# A minibinder against a bacterial nuclear transport factor 2 family protein

The target is a bacterial protein of the nuclear transport factor 2 family.

Target sequence: MTQAEGTQPLDELIEAVHWYFDALYEGDAELFAKVMHPRVRLFSATDEPMVELDLPTYMDIVRNRPSPASRNDPRHDRVLSIEVATPTTAHVRVQDAVLPKMFTDDLTFLRVDGQWKIVSKVWHYVLAEPGAPKV

Starting minibinder: MKKKYDYRIILYYLNDDDFSFDIEELRKLIKKYSNNGKLMLFLSPHNLIISFDGKEEIEKKGKELQKEFPKAIVEVEFTEVKEQ

The two are predicted to dock like this:
């Protein structure tokens, strides 16, 4: 207990990011609801018009697409940046994939009721090489 | 004498290499470098910054980080902290 207290907020943030990656890979809408704040907003300008989603809409998208796990896609989960700026705020940039889309996600976290919750996801994607499976 | 300093190790590349980690690599990094005090970690594509609240281990940890990231530049930095 005492030895972990100096890094506890960072360890908890990394666990939340791990849940985020697993939720994406498994297509686990309920796990997304555990790591995302109920009032989360999701945005992307990769496509036109700009995408804007709330949590219920995002969960429906996740439920209605083939998950990366169901296709045995390789995992490409990477953490590109981390900042725990204050006791209640953090930012994490990650890369992940739901092929053929390769995402760079900017995740803003708040610490609410003792847990890190995503309140904003802003992303850009690129398409994998030609010949990758299309959904 | 009354001033306080944060002690930081800053790693960066002179080329276009970037820092990135999977979850297990991050957990290992945190576990290895958090054992004697507060650990604050800042990661960006170009920089990995690890802050300590103690001076005694910074040279040892700097040498260990240099071995793990042999192409990176490893610098020790002191930043003045406002008193409460």
């Amino acid at each position: 207990m005492t030895q972990a207290e100096g890094t506890q907020p960072l360890d908890e943030l990394i666990e939340a990011v791990h849940w985020y990656f697993d939720a994406l890979y498994e297509g686990d809408a309920e796990l997304f609801a555990k790591v995302m704040h109920p009032r989360v907003r999701l945005f992307s300008a990769t496509d036109e018009p700009m995408v804007e989603l709330d949590l219920p809409t995002y969960m429906d998208i996740v439920r209605n697409r083939p998950s990366p796990a169901s296709r045995n896609d390789p995992r490409h989960d990477r953490v590109l940046s981390i900042e725990v700026a204050t006791p209640t705020t953090a930012h994490v940039r990650v890369q992940d994939a739901v092929l053929p889309k390769m995402f760079t996600d900017d995740l803003t976290f708040l610490r609410v009721d003792g847990q890190w919750k995503i309140v904003s996801k802003v992303w850009h994607y690129v398409l994998a090489e030609p010949g990758a499976p299309k959904v | 004498m009354k001033k306080k300093y944060d002690y930081r190790i800053i790693l960066y590349y002179l080329n276009d290499d970037d820092f990135s980690f999977d979850i297990e690599e991050l957990r290992k990094l945190i576990k290895k470098y958090s054992n004697n005090g507060k650990l604050m970690l800042f990661l960006s594509p170009h920089n990995l910054i690890i802050s300590f609240d103690g001076k005694e281990e910074i040279e040892k940890k700097g040498k260990e980080l240099q071995k793990e990231f042999p192409k990176a530049i490893v610098e020790v930095e002191f930043t003045e902290v406002k008193e409460q």

All structures and changes in binding described here are computed, not measured.

## The binder loop beside target Arg78 and Val79

Phe21→Leu probably impairs binding severely. Binder Phe21 makes a backbone-to-backbone hydrogen bond with target Val79, whereas the mutant cannot be placed reliably on the target. Leucine has the same backbone atoms, so the aromatic ring may be what holds this loop in shape.

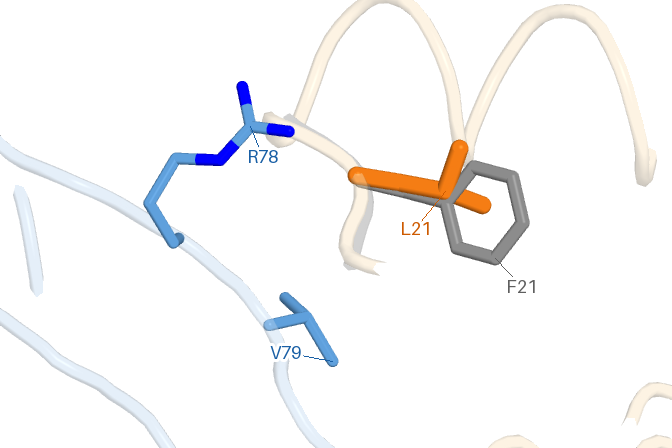
Phe21→Leu near target Arg78 and Val79, with the old side chain gray, the new one orange and target residues blue. Dashes in these pictures mark polar contacts in a single prediction; the text follows the consensus of the predictions, so the two can differ.

Compared with the best design so far, still the starting one, the binder carrying Asp22→Tyr + Arg27→Ser + Ser44→Thr shows a large predicted loss of affinity. Originally, helix residue Arg27 hydrogen-bonds to target His18, loop residue Asp22 grazes target Asp77 and Arg78, and strand residue Ser44 grazes target Leu80 and Ser81. The mutant's placement is uncertain. Serine may be too short to reach His18, but no single substitution can be blamed.

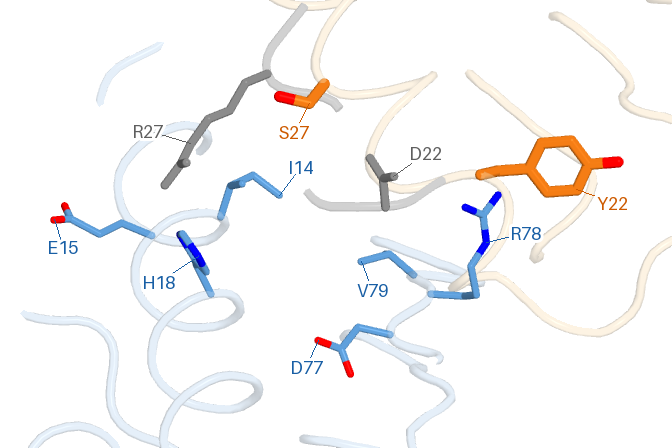
Arg27→Ser and Asp22→Tyr, laid onto the earlier pose, near target His18, Asp77 and Arg78.

## The binder's second strand and surrounding loops

Should the binder carry Lys38→Asp, its affinity is expected to rise. This loop position trades a faint contact with target Gly6 for one with target Gln8, while binder Met40 begins packing against target Val84. The shorter, acidic side chain may help the adjoining strand settle onto the target. This mutant becomes the best design so far.

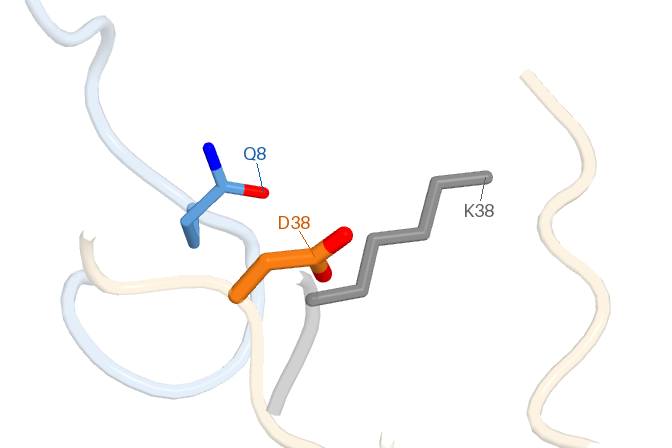
Lys38→Asp near target Gln8, with the old binder laid onto the new pose.

Set against that design, Ser44→Leu is predicted to be much worse. Serine, on the binder's second strand, only brushes target Leu80 and Ser81, whereas leucine packs against target Glu83. A greasy group is a poor partner for a carboxylate, and the position may simply favor a small residue.

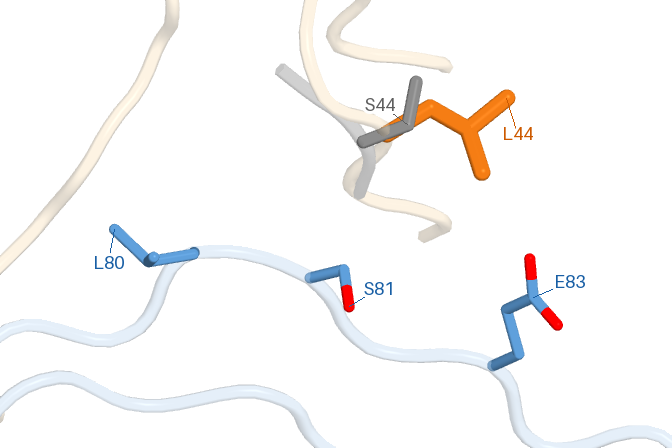
Ser44→Leu among target Leu80, Ser81 and Glu83.

The binder with Met1→Asp underperforms the best design so far in the model. Neither residue at the binder's N-terminus keeps steady contact with the target, so the contacts leave this loss unexplained.

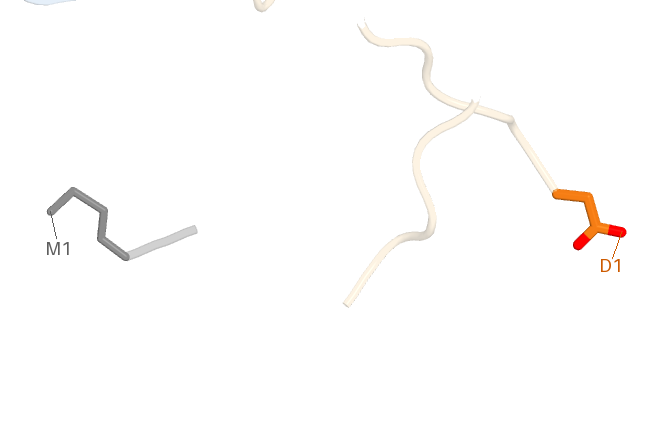
Met1→Asp, with the old binder laid onto the new pose and no target residue close enough to draw.

Leu14→Lys + Asp22→Thr + Lys71→Asn probably makes little difference to binding. Binder loop positions 14 and 71 have no lasting target contact before or after, and Thr22 grazes target Asp77 and Arg78 just as aspartate does. These peripheral sites appear to tolerate the combination, which is not carried forward.

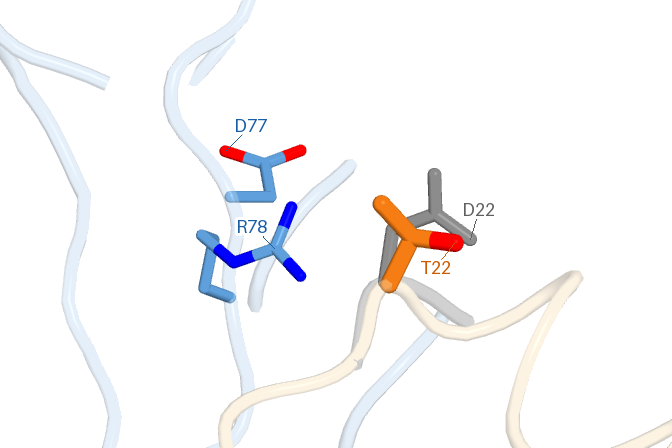
Asp22→Thr beside target Asp77 and Arg78.

Relative to the best design so far, the binder carrying Leu41→Met shows a steep fall in computed affinity. Leu41, on the second strand, packs against target Leu10 and Ile82. Methionine keeps only Leu10, and binder Met40 loses its hold on target Val84. Both side chains are hydrophobic, so leucine's branched shape probably suits this patch better.

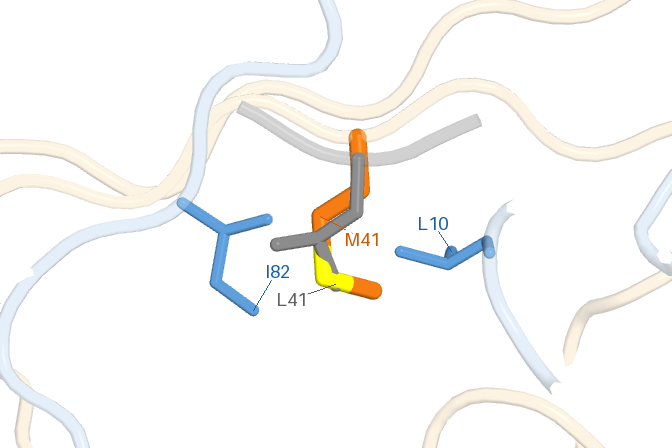
Leu41→Met next to target Leu10 and Ile82.

If the binder carries Phe19→Leu, its predicted affinity drops sharply. In this loop, phenylalanine lightly touches target Leu80, and leucine lightly touches Val79 and Leu80. Farther away, binder Met40 again stops packing against target Val84. Such faint local contacts explain little, though the ring may support the binder's own structure.

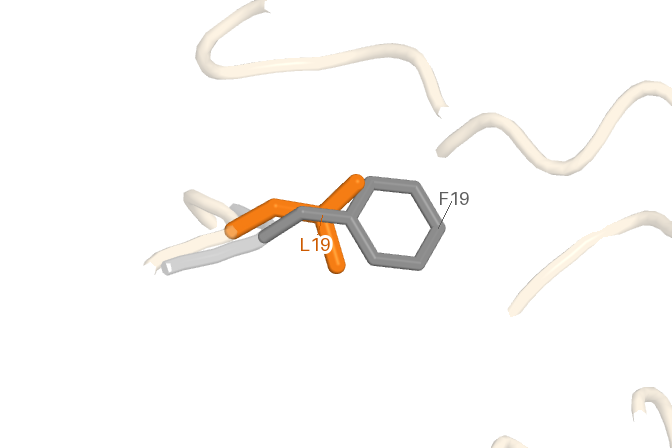
Phe19→Leu, with no target residue close enough to draw.

## The binder's first helix and the loop leading into it

Lys4→Leu + Ile23→Tyr + Asn36→Lys comes out far worse in the prediction than the best design so far. Binder Lys4, in the first strand, and Asn36, in a loop, make no steady target contact. Helix residue Ile23, however, nestles against target Ile14, Val17, His18 and Phe21. No dependable complex emerges for the mutant. Tyrosine could overfill this largely hydrophobic site, although its effect is not isolated.

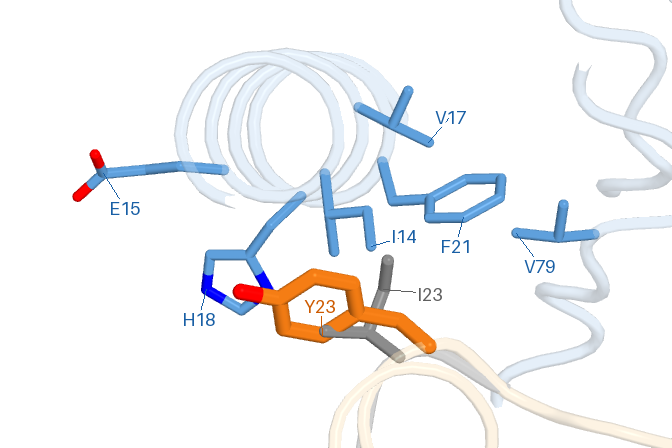
Ile23→Tyr among target Ile14, Val17, His18 and Phe21.

The binder with Phe21→Gln is modelled to fall well short of the best design so far. The original loop's backbone hydrogen bond to target Val79 gives way to an uncertain binding arrangement. Neither polar glutamine nor hydrophobic leucine substitutes for phenylalanine, which strengthens the inference that the ring matters.

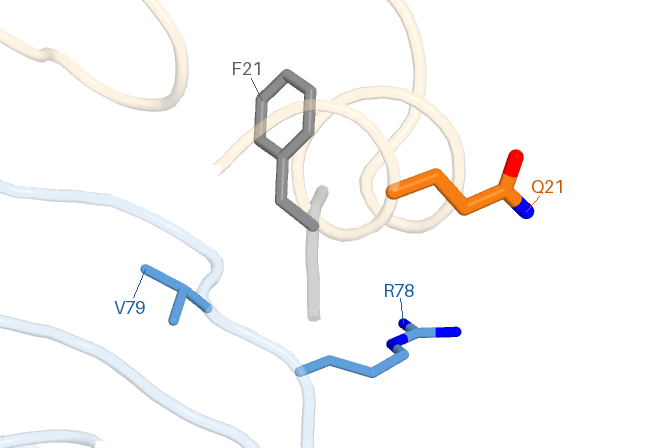
Phe21→Gln near target Arg78 and Val79.

Phe21→Met + Glu25→Gly + Ser44→Arg probably weakens binding greatly. The mutant has no trustworthy placement, and each substitution is suspect. Methionine removes the ring from the loop that bonds to target Val79. Glycine removes binder Glu25's salt bridge to target Arg78 and may loosen the helix. Arginine adds bulk where serine just skims target Leu80 and Ser81.

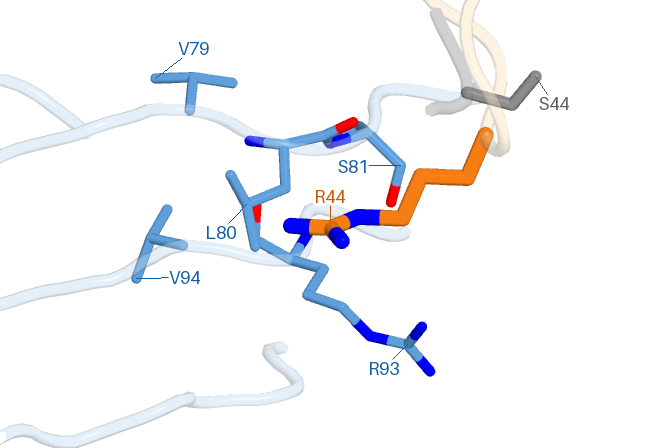
Ser44→Arg, laid onto the earlier pose, near target Val79, Leu80, Ser81, Arg93 and Val94.

## The strand and helix facing target Leu10 and Ile82

In comparison with the best design so far, the binder carrying Leu39→Glu shows a large modelled loss of affinity. Leu39, on the second strand, makes only slight contact with target Leu10, yet the mutant cannot be docked with confidence. A charge may be unwelcome beside target Leu10 and acidic Asp11, or leucine may help the binder fold.

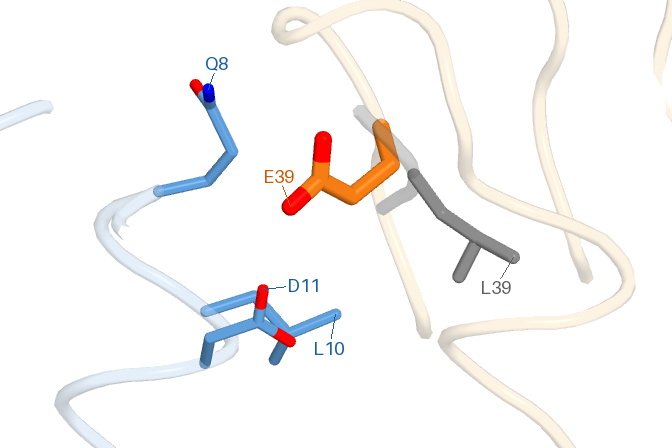
Leu39→Glu near target Gln8, Leu10 and Asp11.

Should the binder carry Asp22→Thr + Asn35→Glu + Phe42→Lys, its computed affinity rises. On the second strand, Phe42 packs against target Glu83; lysine preserves that packing and adds a salt bridge. Binder Thr22 still grazes target Asp77 and Arg78, and loop position 35 remains out of steady contact.

Elsewhere, binder Asp38 and the backbone of Leu39 gain hydrogen bonds to target Thr7, and binder Met40 gains packing against target Leu10, while Leu41 eases away from target Ile82. Charge pairing is a plausible source of the gain, but Lys42 is not tested alone. All three substitutions join Asp38 in the new best design so far.

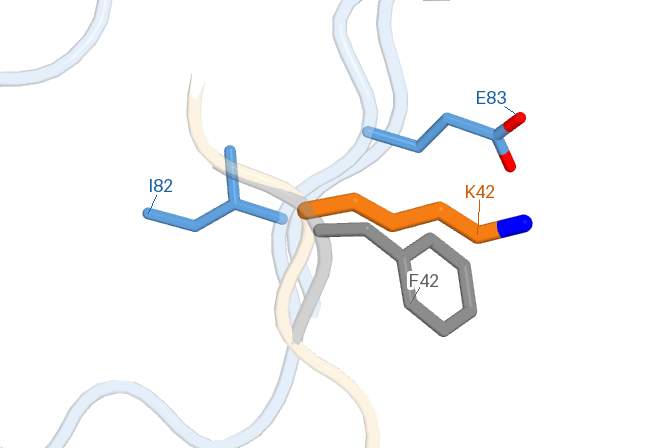
Phe42→Lys beside target Ile82 and Glu83.

Against this design, Leu39→Phe is predicted to be worse. The backbone hydrogen bond to target Thr7 disappears, and phenylalanine only brushes target Gly6, Thr7 and Leu10. Binder Asp38 loses its contacts with Gly6 and Thr7, and Met40 its packing against target Val84, although binder Ile30 gains target Ile14. The larger ring may displace this end of the strand. Together with the glutamate result, this suggests a need for a moderately sized hydrophobic residue.

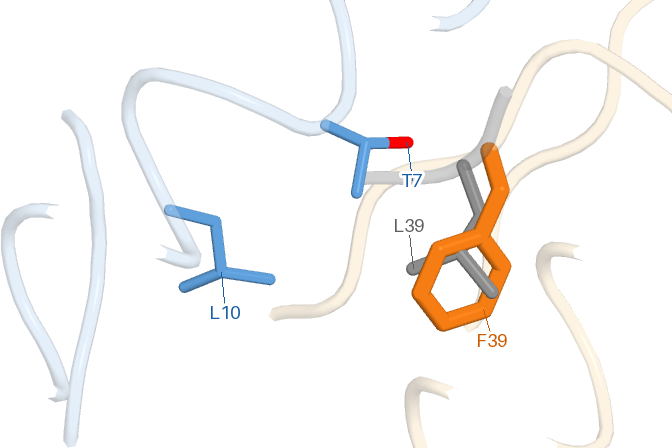
Leu39→Phe near target Thr7 and Leu10.

The binder with Ile30→Ala + Leu41→Ala + Leu43→Tyr badly underperforms the best design so far in the prediction. Beforehand, helix residue Ile30 packs against target Leu10, and strand residue Leu41 lightly touches target Leu10 and Ile82. Binder Leu43 lies against target Val79, Leu80, Ser81 and Ile82, and pairs its backbone with Ile82. The mutant's position on the target is unresolved. The alanines may leave cavities and tyrosine may crowd the strand, but their effects cannot be separated.

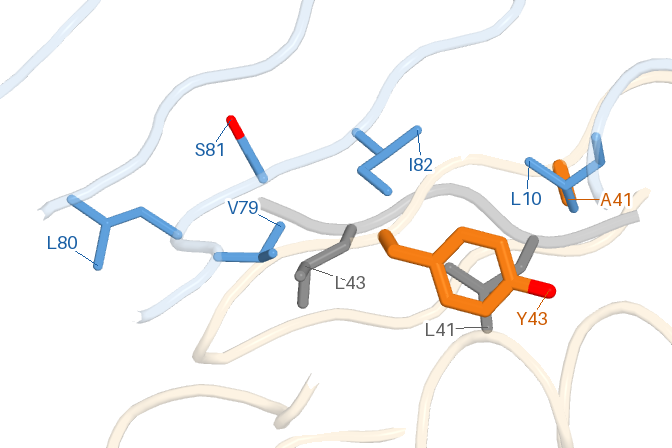
Leu43→Tyr and Leu41→Ala near target Leu10 and Val79 through Ile82.

Ser20→Met + Leu26→Ile + Met40→Glu probably impairs binding substantially. Binder loop residue Ser20 hydrogen-bonds to target Arg78 through both backbone and side chain, whereas methionine only packs, against target Arg78, Leu80 and Gln95. On the helix, Ile26 keeps leucine's contacts with target Ile14, Val79 and Ile82. On the strand, Glu40 gives up methionine's packing against target Leu10 and Val84.

Binder Thr22 now packs against Arg78, but Glu25 loses its salt bridge there and Asp38 its hydrogen bond to target Thr7. Positions 20 and 40 are the likelier causes, though neither is isolated.

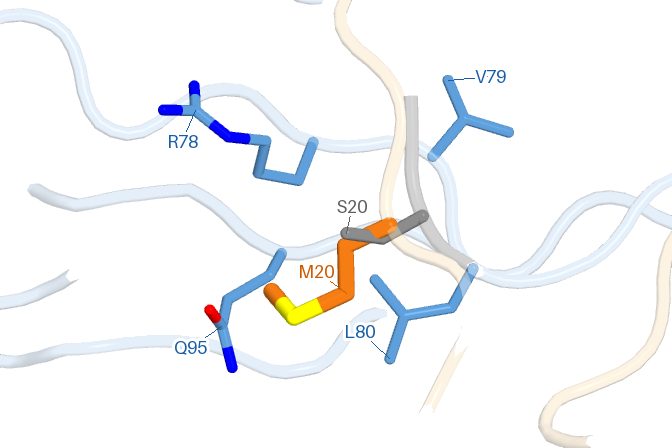
Ser20→Met among target Arg78, Val79, Leu80 and Gln95.

## What the target wants from a binder

The best design overall carries Asp22→Thr + Asn35→Glu + Lys38→Asp + Phe42→Lys. It is predicted to bind far better than the starting design, with a confidently modelled interface.

Final sequence: MKKKYDYRIILYYLNDDDFSFTIEELRKLIKKYSENGDLMLKLSPHNLIISFDGKEEIEKKGKELQKEFPKAIVEVEFTEVKEQ

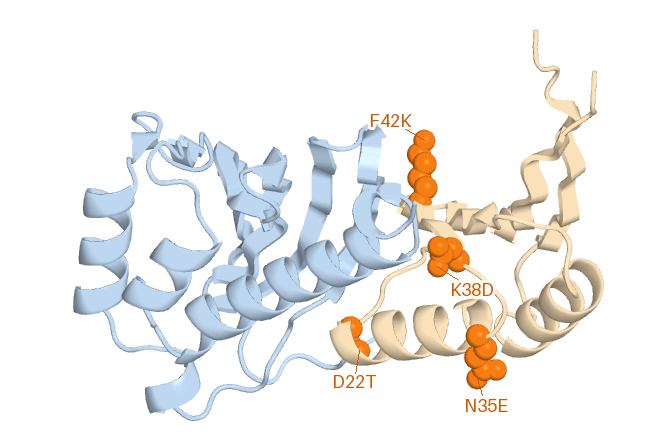
The final complex, with the target pale blue, the binder pale orange and side chains that differ from the start as orange spheres.

The predictions favor a hydrophobic center. Binder Ile23, Leu26 and Ile30 cover the target helix from Leu10 to Phe21, Met40 reaches target Leu10 and Val84, and Leu43 lies along the target strand. Backbone hydrogen bonds join binder Phe21 to target Val79 and binder Leu43 to target Ile82.

Around that center, they favor matched polar partners: binder Ser20 and acidic Glu25 for target Arg78, Arg27 for target His18, Asp38 for target Thr7, and basic Lys42 for target Glu83. Of these, only Asp38 is tested alone.

They also favor keeping phenylalanine at binder positions 19 and 21, leucine at 39 and 41, and a small serine at 44, even though these side chains touch the target only lightly. The changes to avoid are removing those rings, placing an acidic or bulky residue at 39, swapping Leu41 for methionine and enlarging position 44.